User: Which surface of the target does this nanobody cover? The target is an EscE/YscE/SsaE family co-chaperone for a type III secretion needle protein.

Target: MTDKSKNDENIHLSTIEEQLIEDKDGSYRDQLLSQLFSEASRLKGLKDQGAAPEDFSKIDSLLTAVVAAMEVVDKSWKQHHGQSKA

Starting nanobody: QVQLQESGGGLVQAGGSLRLSCAASGRDVSDDAMGWYRQAPGKEREFVATIFSSGATFYADSVKGRFTISRDNAKNTVYLQMNSLKPEDTAVYYCAAATFRIGILADLEEQYRYWGQGTQVTVSS

Computed backbone of the complex, before any changes:
Amino acid sequence: MTDKSKNDENIHLSTIEEQLIEDKDGSYRDQLLSQLFSEASRLKGLKDQGAAPEDFSKIDSLLTAVVAAMEVVDKSWKQHHGQSKA
Amino acid sequence: QVQLQESGGGLVQAGGSLRLSCAASGRDVSDDAMGWYRQAPGKEREFVATIFSSGATFYADSVKGRFTISRDNAKNTVYLQMNSLKPEDTAVYYCAAATFRIGILADLEEQYRYWGQGTQVTVSS
């Protein structure tokens, strides 16, 4: 029998949503936001260091997507858990 | 019209504490990310802390462990508790509100739609 499992690399996007739903203390939310915040800071730094002009549009598009992802994580968590103590 | 009003600044000795307040009016800010920024004379404005609508918080490395951002949505107010103050913390502190609904070029100031007037914090050695 040929081994099809080697080529079946599933990325379960619902896993992130499930983890946010089960994330009662906000640890997973904080992990995701920390990673996204770091990526936003990295992209801003690349732009500020004078990246080539042809790359500015690409960097801006990536930064927009990262900021949007932060909002989705934040609002999705709040929708399921309300507000954590900060 | 939306207004952010900072208060609580002043003169304090090194090692002391202050609590800044940012009262919002004209808009319920409970769904906004709120932040504190500061600017010392001759320096660029720098990030201090942010609190997301869910309650998640982030801090600049220079203030971690000493500053705490919090919010009271019933009062439409955000706070910055500043402990173990150092002369390097001397600056004008600004409150800002971000609405992520506005498309953002990679400029931090465009991320925050509303800014307060600022409150002076002076830490003497």
């Amino acid at each position: 029998m040929t081994d099809k499992s080697k080529n079946d690399e599933n990325i379960h996007l619902s896993t992130i949503e499930e983890q946010l739903i089960e994330d009662k203390d906000g640890s997973y939310r904080d992990q995701l936001l920390s990673q996204l915040f770091s990526e936003a800071s990295r992209l801003k730094g690349l732009k500020d260091q004078g990246a080539a002009p042809e790359d500015f549009s690409k960097i801006d598009s990536l930064l927009t997507a990262v900021v949007a992802a932060m909002e989705v994580v934040d609002k999705s968590w709040k929708q399921h858990h309300g507000q954590s103590k900060a | 019209q939306v207004q952010l009003q900072e208060s609580g600044g002043g003169l304090v000795q090194a090692g002391g504490s202050l609590r800044l307040s940012c009262a919002a009016s004209g808009r319920d800010v409970s769904d906004d990310a709120m932040g504190w920024y500061r600017q010392a004379p001759g320096k660029e404005r720098e990030f201090v802390a942010t609190i997301f609508s869910s309650g998640a918080t982030f801090y600049a490395d220079s203030v971690k462990g000493r500053f705490t951002i919090s919010r009271d949505n019933a009062k439409n107010t955000v706070y910055l508790q500043m402990n173990s103050l150092k002369p390097e913390d001397t600056a004008v502190y600004y409150c800002a509100a971000a609405t992520f609904r506005i498309g953002i070029l990679a400029d931090l100031e465009e991320q925050y739609r509303y800014w307060g007037q600022g409150t002076q914090v002076t830490v003497s050695s």

Advisor: It covers a largely helical face, where the target's hydrophobic Leu33, Phe37, Val67 and Met70 lie beside its charged Arg29, Asp74 and Lys78. All structures and outcomes here come from computation, not experiment. Numbering runs sequentially along each chain, not by an antibody scheme.

User: The starting design is our incumbent. How does predicted affinity respond to changing the binder's alanine 56 to threonine?

Advisor: Predicted affinity falls sharply. Ala56, in CDR2, rests against the target's Arg29, and with threonine no reliable binding pose emerges. A branched side chain may need more room than this spot offers.

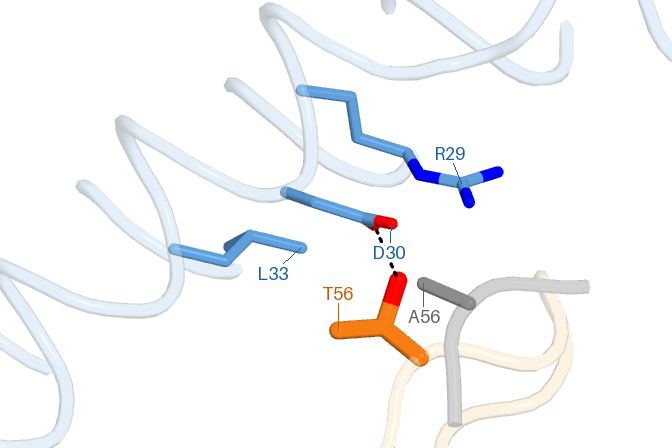
Alanine 56 to threonine, with the old side chain gray, the new one orange and target residues Arg29, Asp30 and Leu33 blue. Each close-up shows one of several predicted models, with close polar atoms joined by dashes; a bond that most other predictions lack is treated as absent in the text.

User: Gain, loss or no change from glycine 55 to lysine?

Advisor: A predicted loss. Gly55, also in CDR2, grazes the target's Arg29, Gln83, Ser84 and Ala86, while lysine finds no lasting partner. The loop may rely on glycine's backbone freedom.

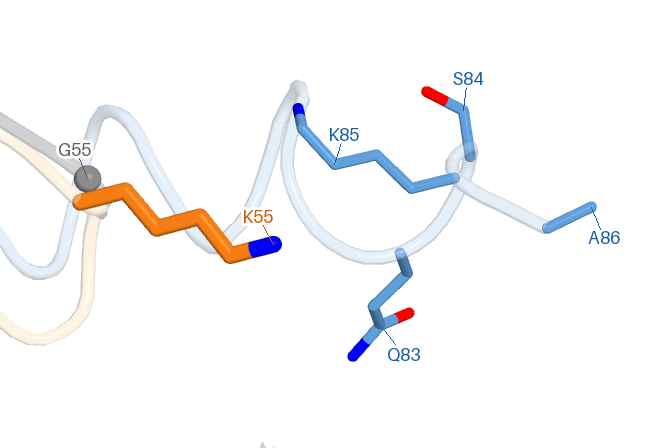
Glycine 55 to lysine, with target residues Gln83 through Ala86.

User: Will alanine 106 to glutamine let the binder engage the target more strongly?

Advisor: No, less strongly, by prediction. Neither residue at this CDR3 position keeps hold of the target. The binder shifts, but the contacts don't explain the loss.

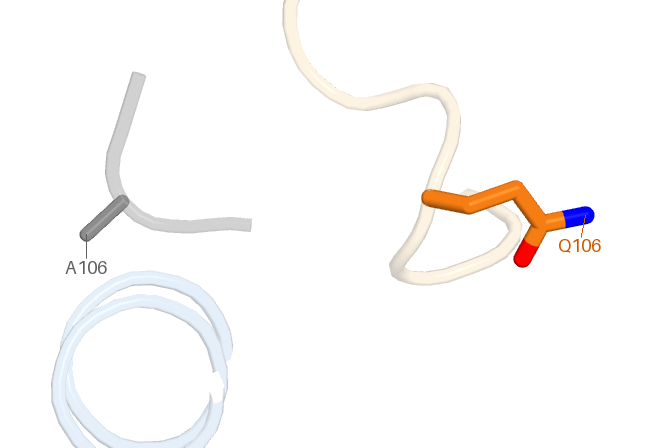
Alanine 106 to glutamine, with the old binder overlaid on the new pose and no target residue nearby.

User: Does aspartate 31 to glutamine leave affinity intact?

Advisor: No, predicted affinity drops. Asp31 in CDR1 forms a salt bridge with the target's Lys78, whereas neutral glutamine only brushes that lysine and Lys75. The binder's Ser54 also loses a hydrogen bond to target Arg29. The negative charge probably helps anchor this edge.

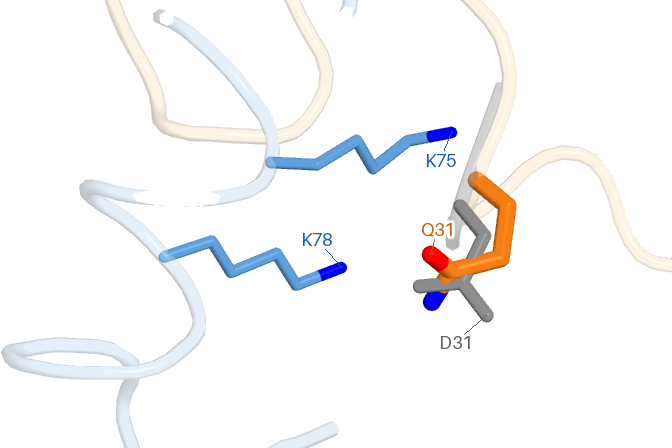
Aspartate 31 to glutamine, with target Lys75 and Lys78.

User: Does serine 54 to valine sacrifice binding strength?

Advisor: Yes, a great deal of predicted strength. Ser54 in CDR2 hydrogen-bonds to the target's Arg29 and Asp74 through both side chain and backbone, and nestles against its Trp77. Valine yields no dependable pose, plausibly because it puts a nonpolar branch into a snug polar site.

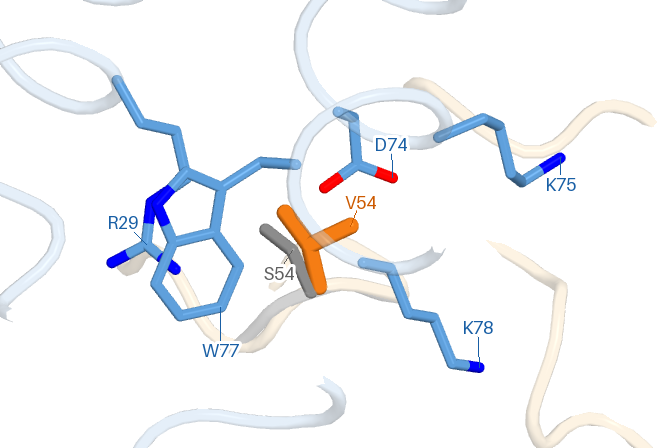
Serine 54 to valine, overlaid on the earlier pose, with target Arg29, Asp74 and Trp77.

User: Describe the change in predicted affinity from alanine 56 to isoleucine.

Advisor: Predicted affinity falls steeply. Where alanine fits against target Arg29, isoleucine leaves the binder without a convincing placement. As with threonine, crowding is the likely cause.

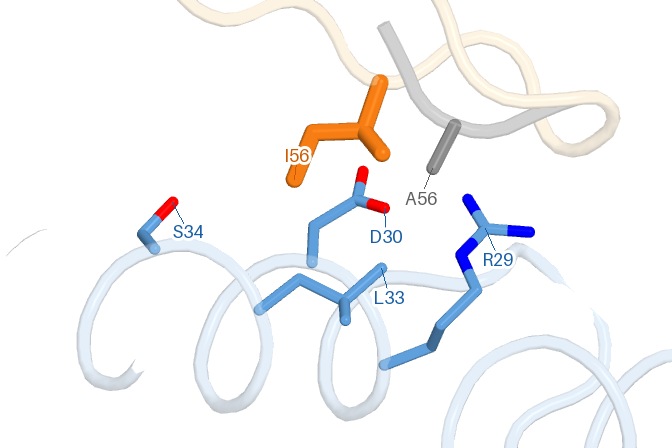
Alanine 56 to isoleucine, with target Arg29, Asp30, Leu33 and Ser34.

User: Is glycine 55 to alanine a gain, a loss or no change?

Advisor: A computed loss. Glycine's light contacts fade, along with a hydrogen bond from binder Ser54 to target Arg29 and the contact of binder Phe100 with target Val67. Even a methyl group seems to disturb the loop.

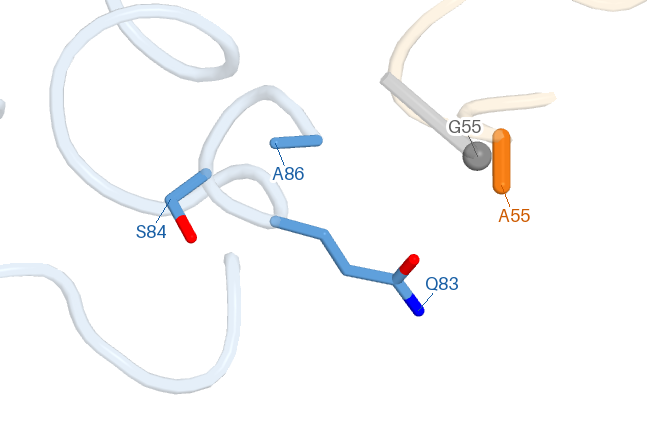
Glycine 55 to alanine, with target Gln83, Ser84 and Ala86.

User: Will serine 54 to threonine make the binder engage more strongly?

Advisor: No, it is predicted to engage far less strongly. Threonine retains a hydroxyl like the one serine offers target Arg29 and Asp74, yet no credible complex forms. This suggests that the site demands small size as well as hydrogen bonding.

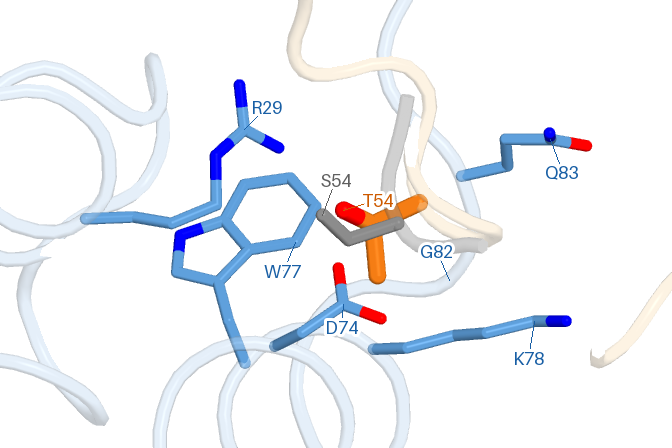
Serine 54 to threonine, overlaid on the earlier pose, with target Arg29, Asp74 and Trp77.

User: Does affinity stay intact with glycine 103 to isoleucine?

Advisor: No, modelled affinity drops. This CDR3 position has no consistent target contact before or after. The binder's Phe100 moves from target Val67 to Met70, so the replacement may act indirectly, through loop shape.

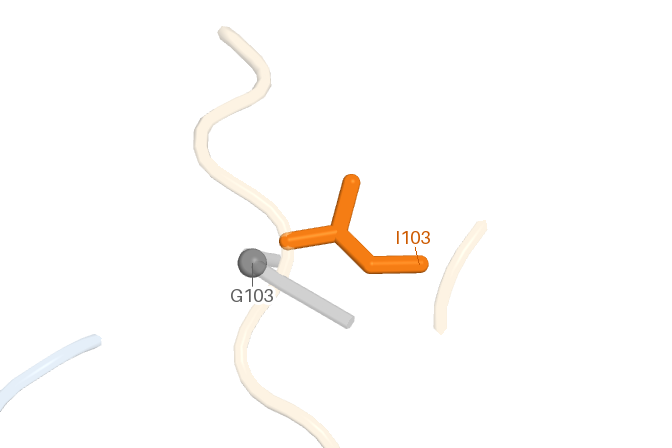
Glycine 103 to isoleucine, with no target residue near enough to draw.

User: Is strength sacrificed by serine 54 to arginine?

Advisor: Yes, predicted strength is sacrificed. The binder shifts, and arginine trades serine's network for hydrogen bonds with target Asp25 and Asp30, while approaching the like-charged Arg29. Binder Phe52 leaves target Met70 and Asp74 for Asp30 and Ser34. The long, flexible side chain apparently permits another arrangement, but a poorer one.

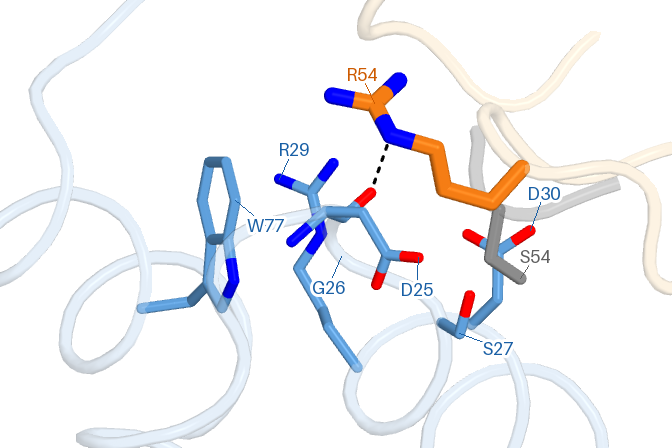
Serine 54 to arginine, with the old binder overlaid on the new pose beside target Asp25, Arg29 and Asp30.

User: What happens to predicted affinity with aspartate 31 to tyrosine?

Advisor: Predicted affinity falls a long way. Tyrosine cannot supply the salt bridge to target Lys78, and the binder's position becomes uncertain. Its bulk may explain why it fares worse than glutamine.

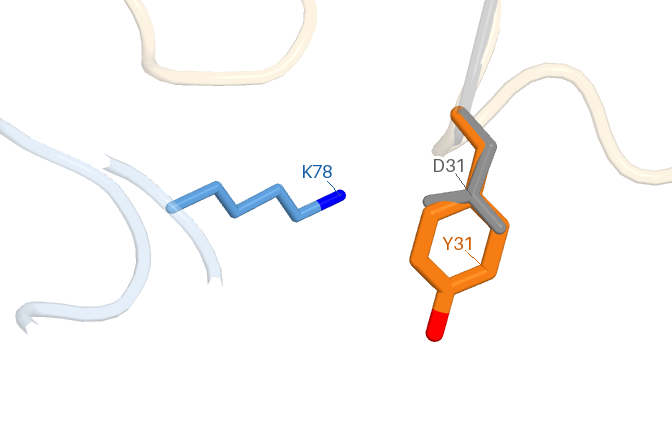
Aspartate 31 to tyrosine, overlaid on the earlier pose, with target Lys78.

User: Gain, loss or no change from alanine 56 to glutamine?

Advisor: A large predicted loss. Glutamine could in principle hydrogen-bond to alanine's neighbour, target Arg29, but no trustworthy pose appears. Polarity and flexibility do not seem to make up for extra size.

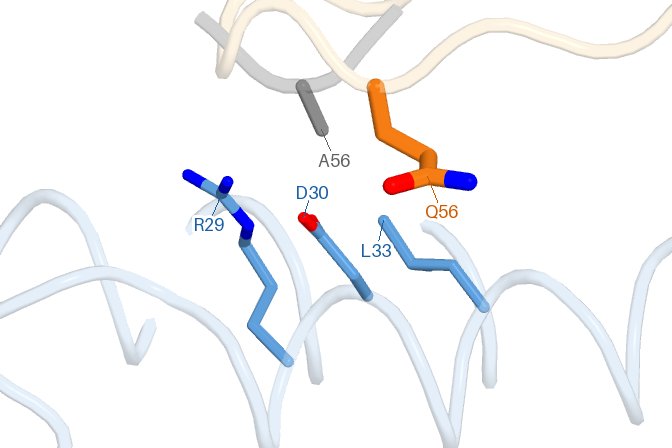
Alanine 56 to glutamine, with target Arg29, Asp30 and Leu33.

User: Will phenylalanine 58 to tyrosine strengthen engagement?

Advisor: No, it is expected to weaken it. This CDR2 ring moves from target Leu33 and Ser34 to Ser34 and Phe37. The binder's Asp107 and Leu108 gain contacts, but its Ser54 loses a hydrogen bond to target Arg29. The added hydroxyl may nudge CDR2 out of place.

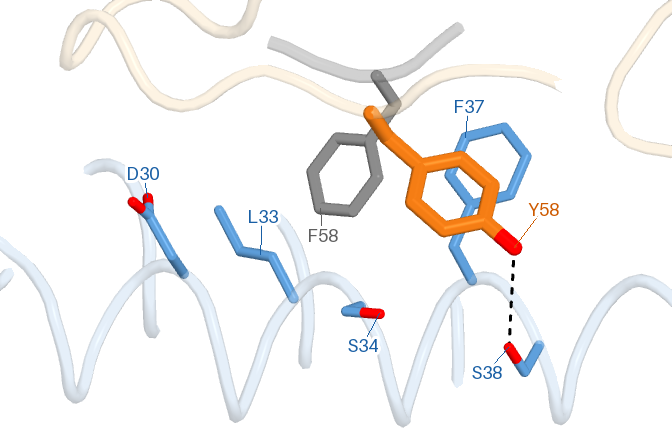
Phenylalanine 58 to tyrosine, with target Leu33, Ser34 and Phe37.

User: Does serine 53 to glutamine leave affinity intact?

Advisor: No, predicted affinity drops heavily. Ser53 in CDR2 hydrogen-bonds to target Asp74 through its hydroxyl and backbone. Glutamine gives no well-defined complex, probably because it is too long to reproduce that geometry.

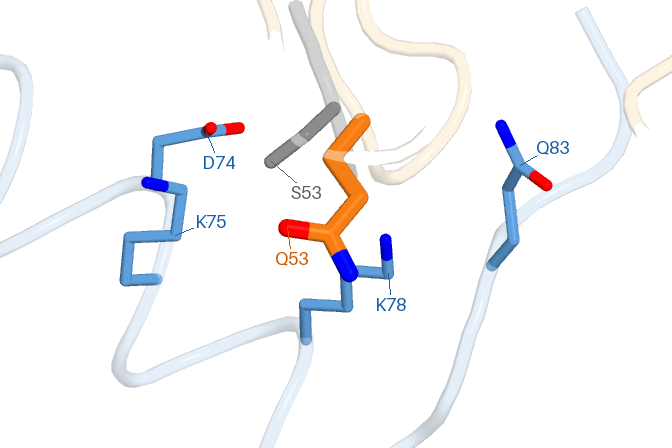
Serine 53 to glutamine, overlaid on the earlier pose, with target Asp74, Lys78 and Gln83.

User: Does alanine 56 to tyrosine cost binding strength?

Advisor: Yes, the predicted cost is large. A ring replaces the methyl group touching target Arg29, and no reliable placement remains. Threonine, isoleucine, glutamine and tyrosine differ chemically but are all larger than alanine, which points to limited space.

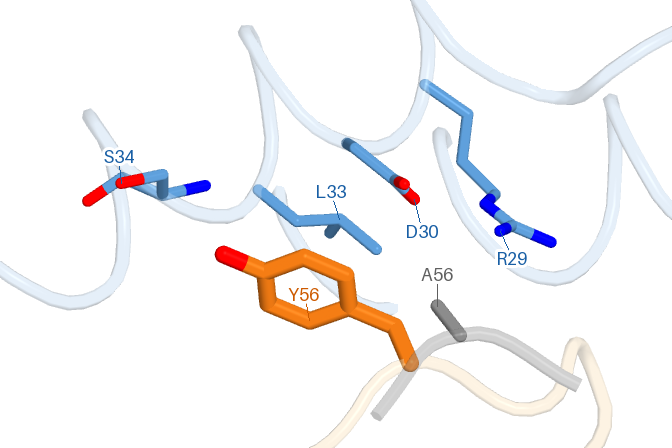
Alanine 56 to tyrosine, with target Arg29, Asp30, Leu33 and Ser34.

User: Describe the change in predicted affinity from glycine 55 to valine.

Advisor: Predicted affinity plunges. Glycine skims the target near Arg29 and Ser84, while valine leaves the pose unresolved. Branching next to the backbone probably restricts this turn more than alanine or lysine does.

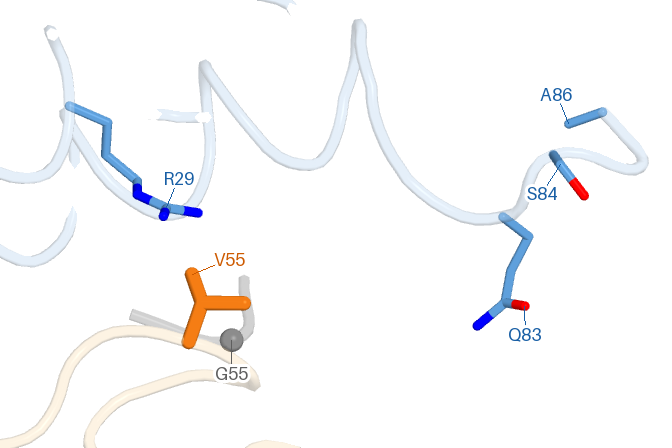
Glycine 55 to valine, with target Arg29, Gln83, Ser84 and Ala86.

User: Gain, loss or no change from phenylalanine 58 to leucine?

Advisor: A predicted gain. Leucine settles against target Phe37, whereas the ring lay on Leu33 and Ser34. Binder Ser30 loses its backbone hydrogen bond to target Lys78, and binder Phe100 loosens from target Val67. Tyrosine also reaches Phe37, so the benefit probably lies in leucine's smaller, nonpolar shape. This variant becomes the incumbent.

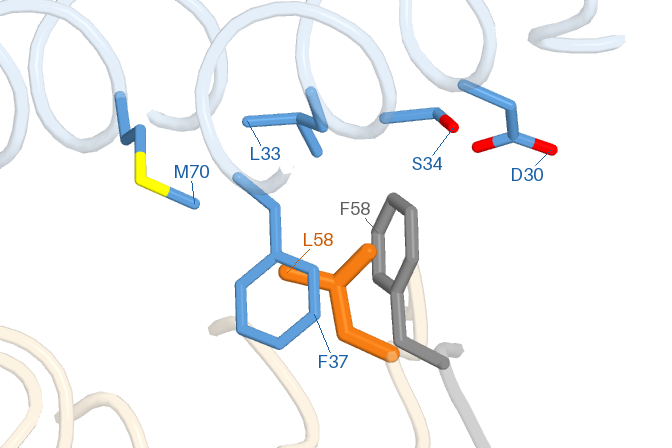
Phenylalanine 58 to leucine, with target Leu33, Ser34 and Phe37.

User: With Leu58 kept, will phenylalanine 100 to leucine let the binder engage more strongly?

Advisor: Yes, more strongly, by prediction. In the incumbent, this CDR3 ring merely grazes target Val67 and Glu71, whereas leucine sits against Met70. Binder Ile104 now meets target Leu63 and Val67, and binder Leu105 meets target Thr64. The smaller side chain may let the loop lie closer to the helix. This step is carried forward too.

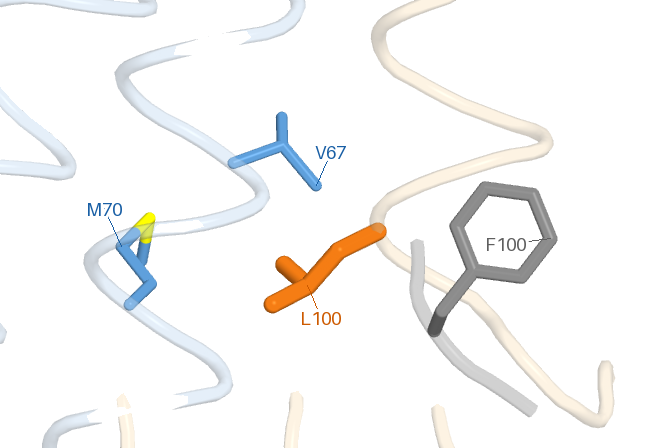
Phenylalanine 100 to leucine, with the old binder overlaid on the new pose beside target Val67 and Met70.

User: On that incumbent, does phenylalanine 52 to leucine sacrifice strength?

Advisor: Yes, predicted strength is sacrificed. Phe52 in CDR2 spans target Leu33, Met70 and Asp74. Leucine misses Met70, and binder Leu105 loses target Thr64. Here the ring's reach appears useful, and the incumbent stands.

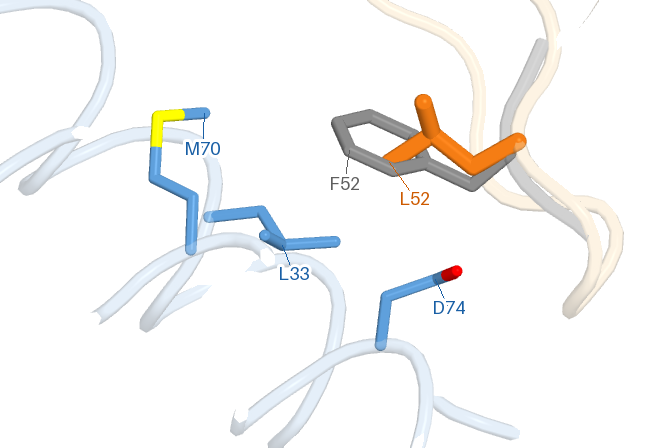
Phenylalanine 52 to leucine, with target Leu33, Met70 and Asp74.

User: Which design is best overall?

Advisor: The one combining phenylalanine 58 to leucine with phenylalanine 100 to leucine. Its predicted binding is far better than the starting design's, though confidence in the modelled interface is only moderate.

Final nanobody: QVQLQESGGGLVQAGGSLRLSCAASGRDVSDDAMGWYRQAPGKEREFVATIFSSGATLYADSVKGRFTISRDNAKNTVYLQMNSLKPEDTAVYYCAAATLRIGILADLEEQYRYWGQGTQVTVSS

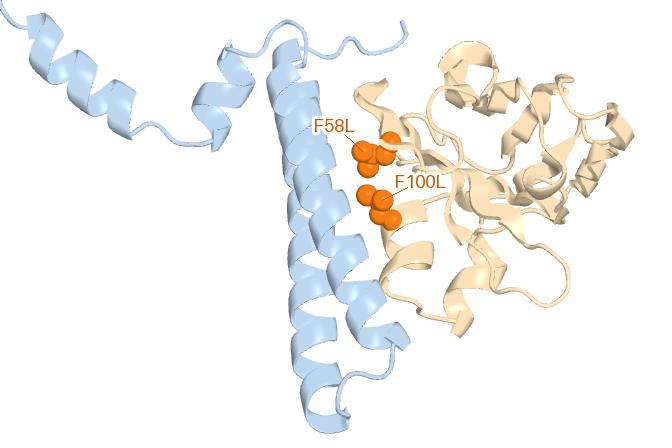
The final complex, with the target pale blue, the binder pale orange and the replaced side chains as orange spheres.

User: What does this target want from a binder?

Advisor: At the target's charged patch, the predictions favor a compact CDR2: Ser53 and Ser54 hydrogen-bonding to target Asp74, Ser54 and Ala56 meeting target Arg29, and glycine at 55. They also favor the binder's acidic Asp31 opposite target Lys78.

On the hydrophobic surface, the preferred shape depends on position: leucine at binder positions 58 and 100, facing target Phe37 and Met70, but phenylalanine at 52. The binder's Phe47, Ile104 and Leu105 add nonpolar contacts, and its Arg101 forms a salt bridge with target Glu71, though no step tests these.

The predictions argue against enlarging binder positions 53 through 56, removing the charge at 31, putting tyrosine at 58, or adding bulk at 103 and 106, even though these two make no steady contact with the target.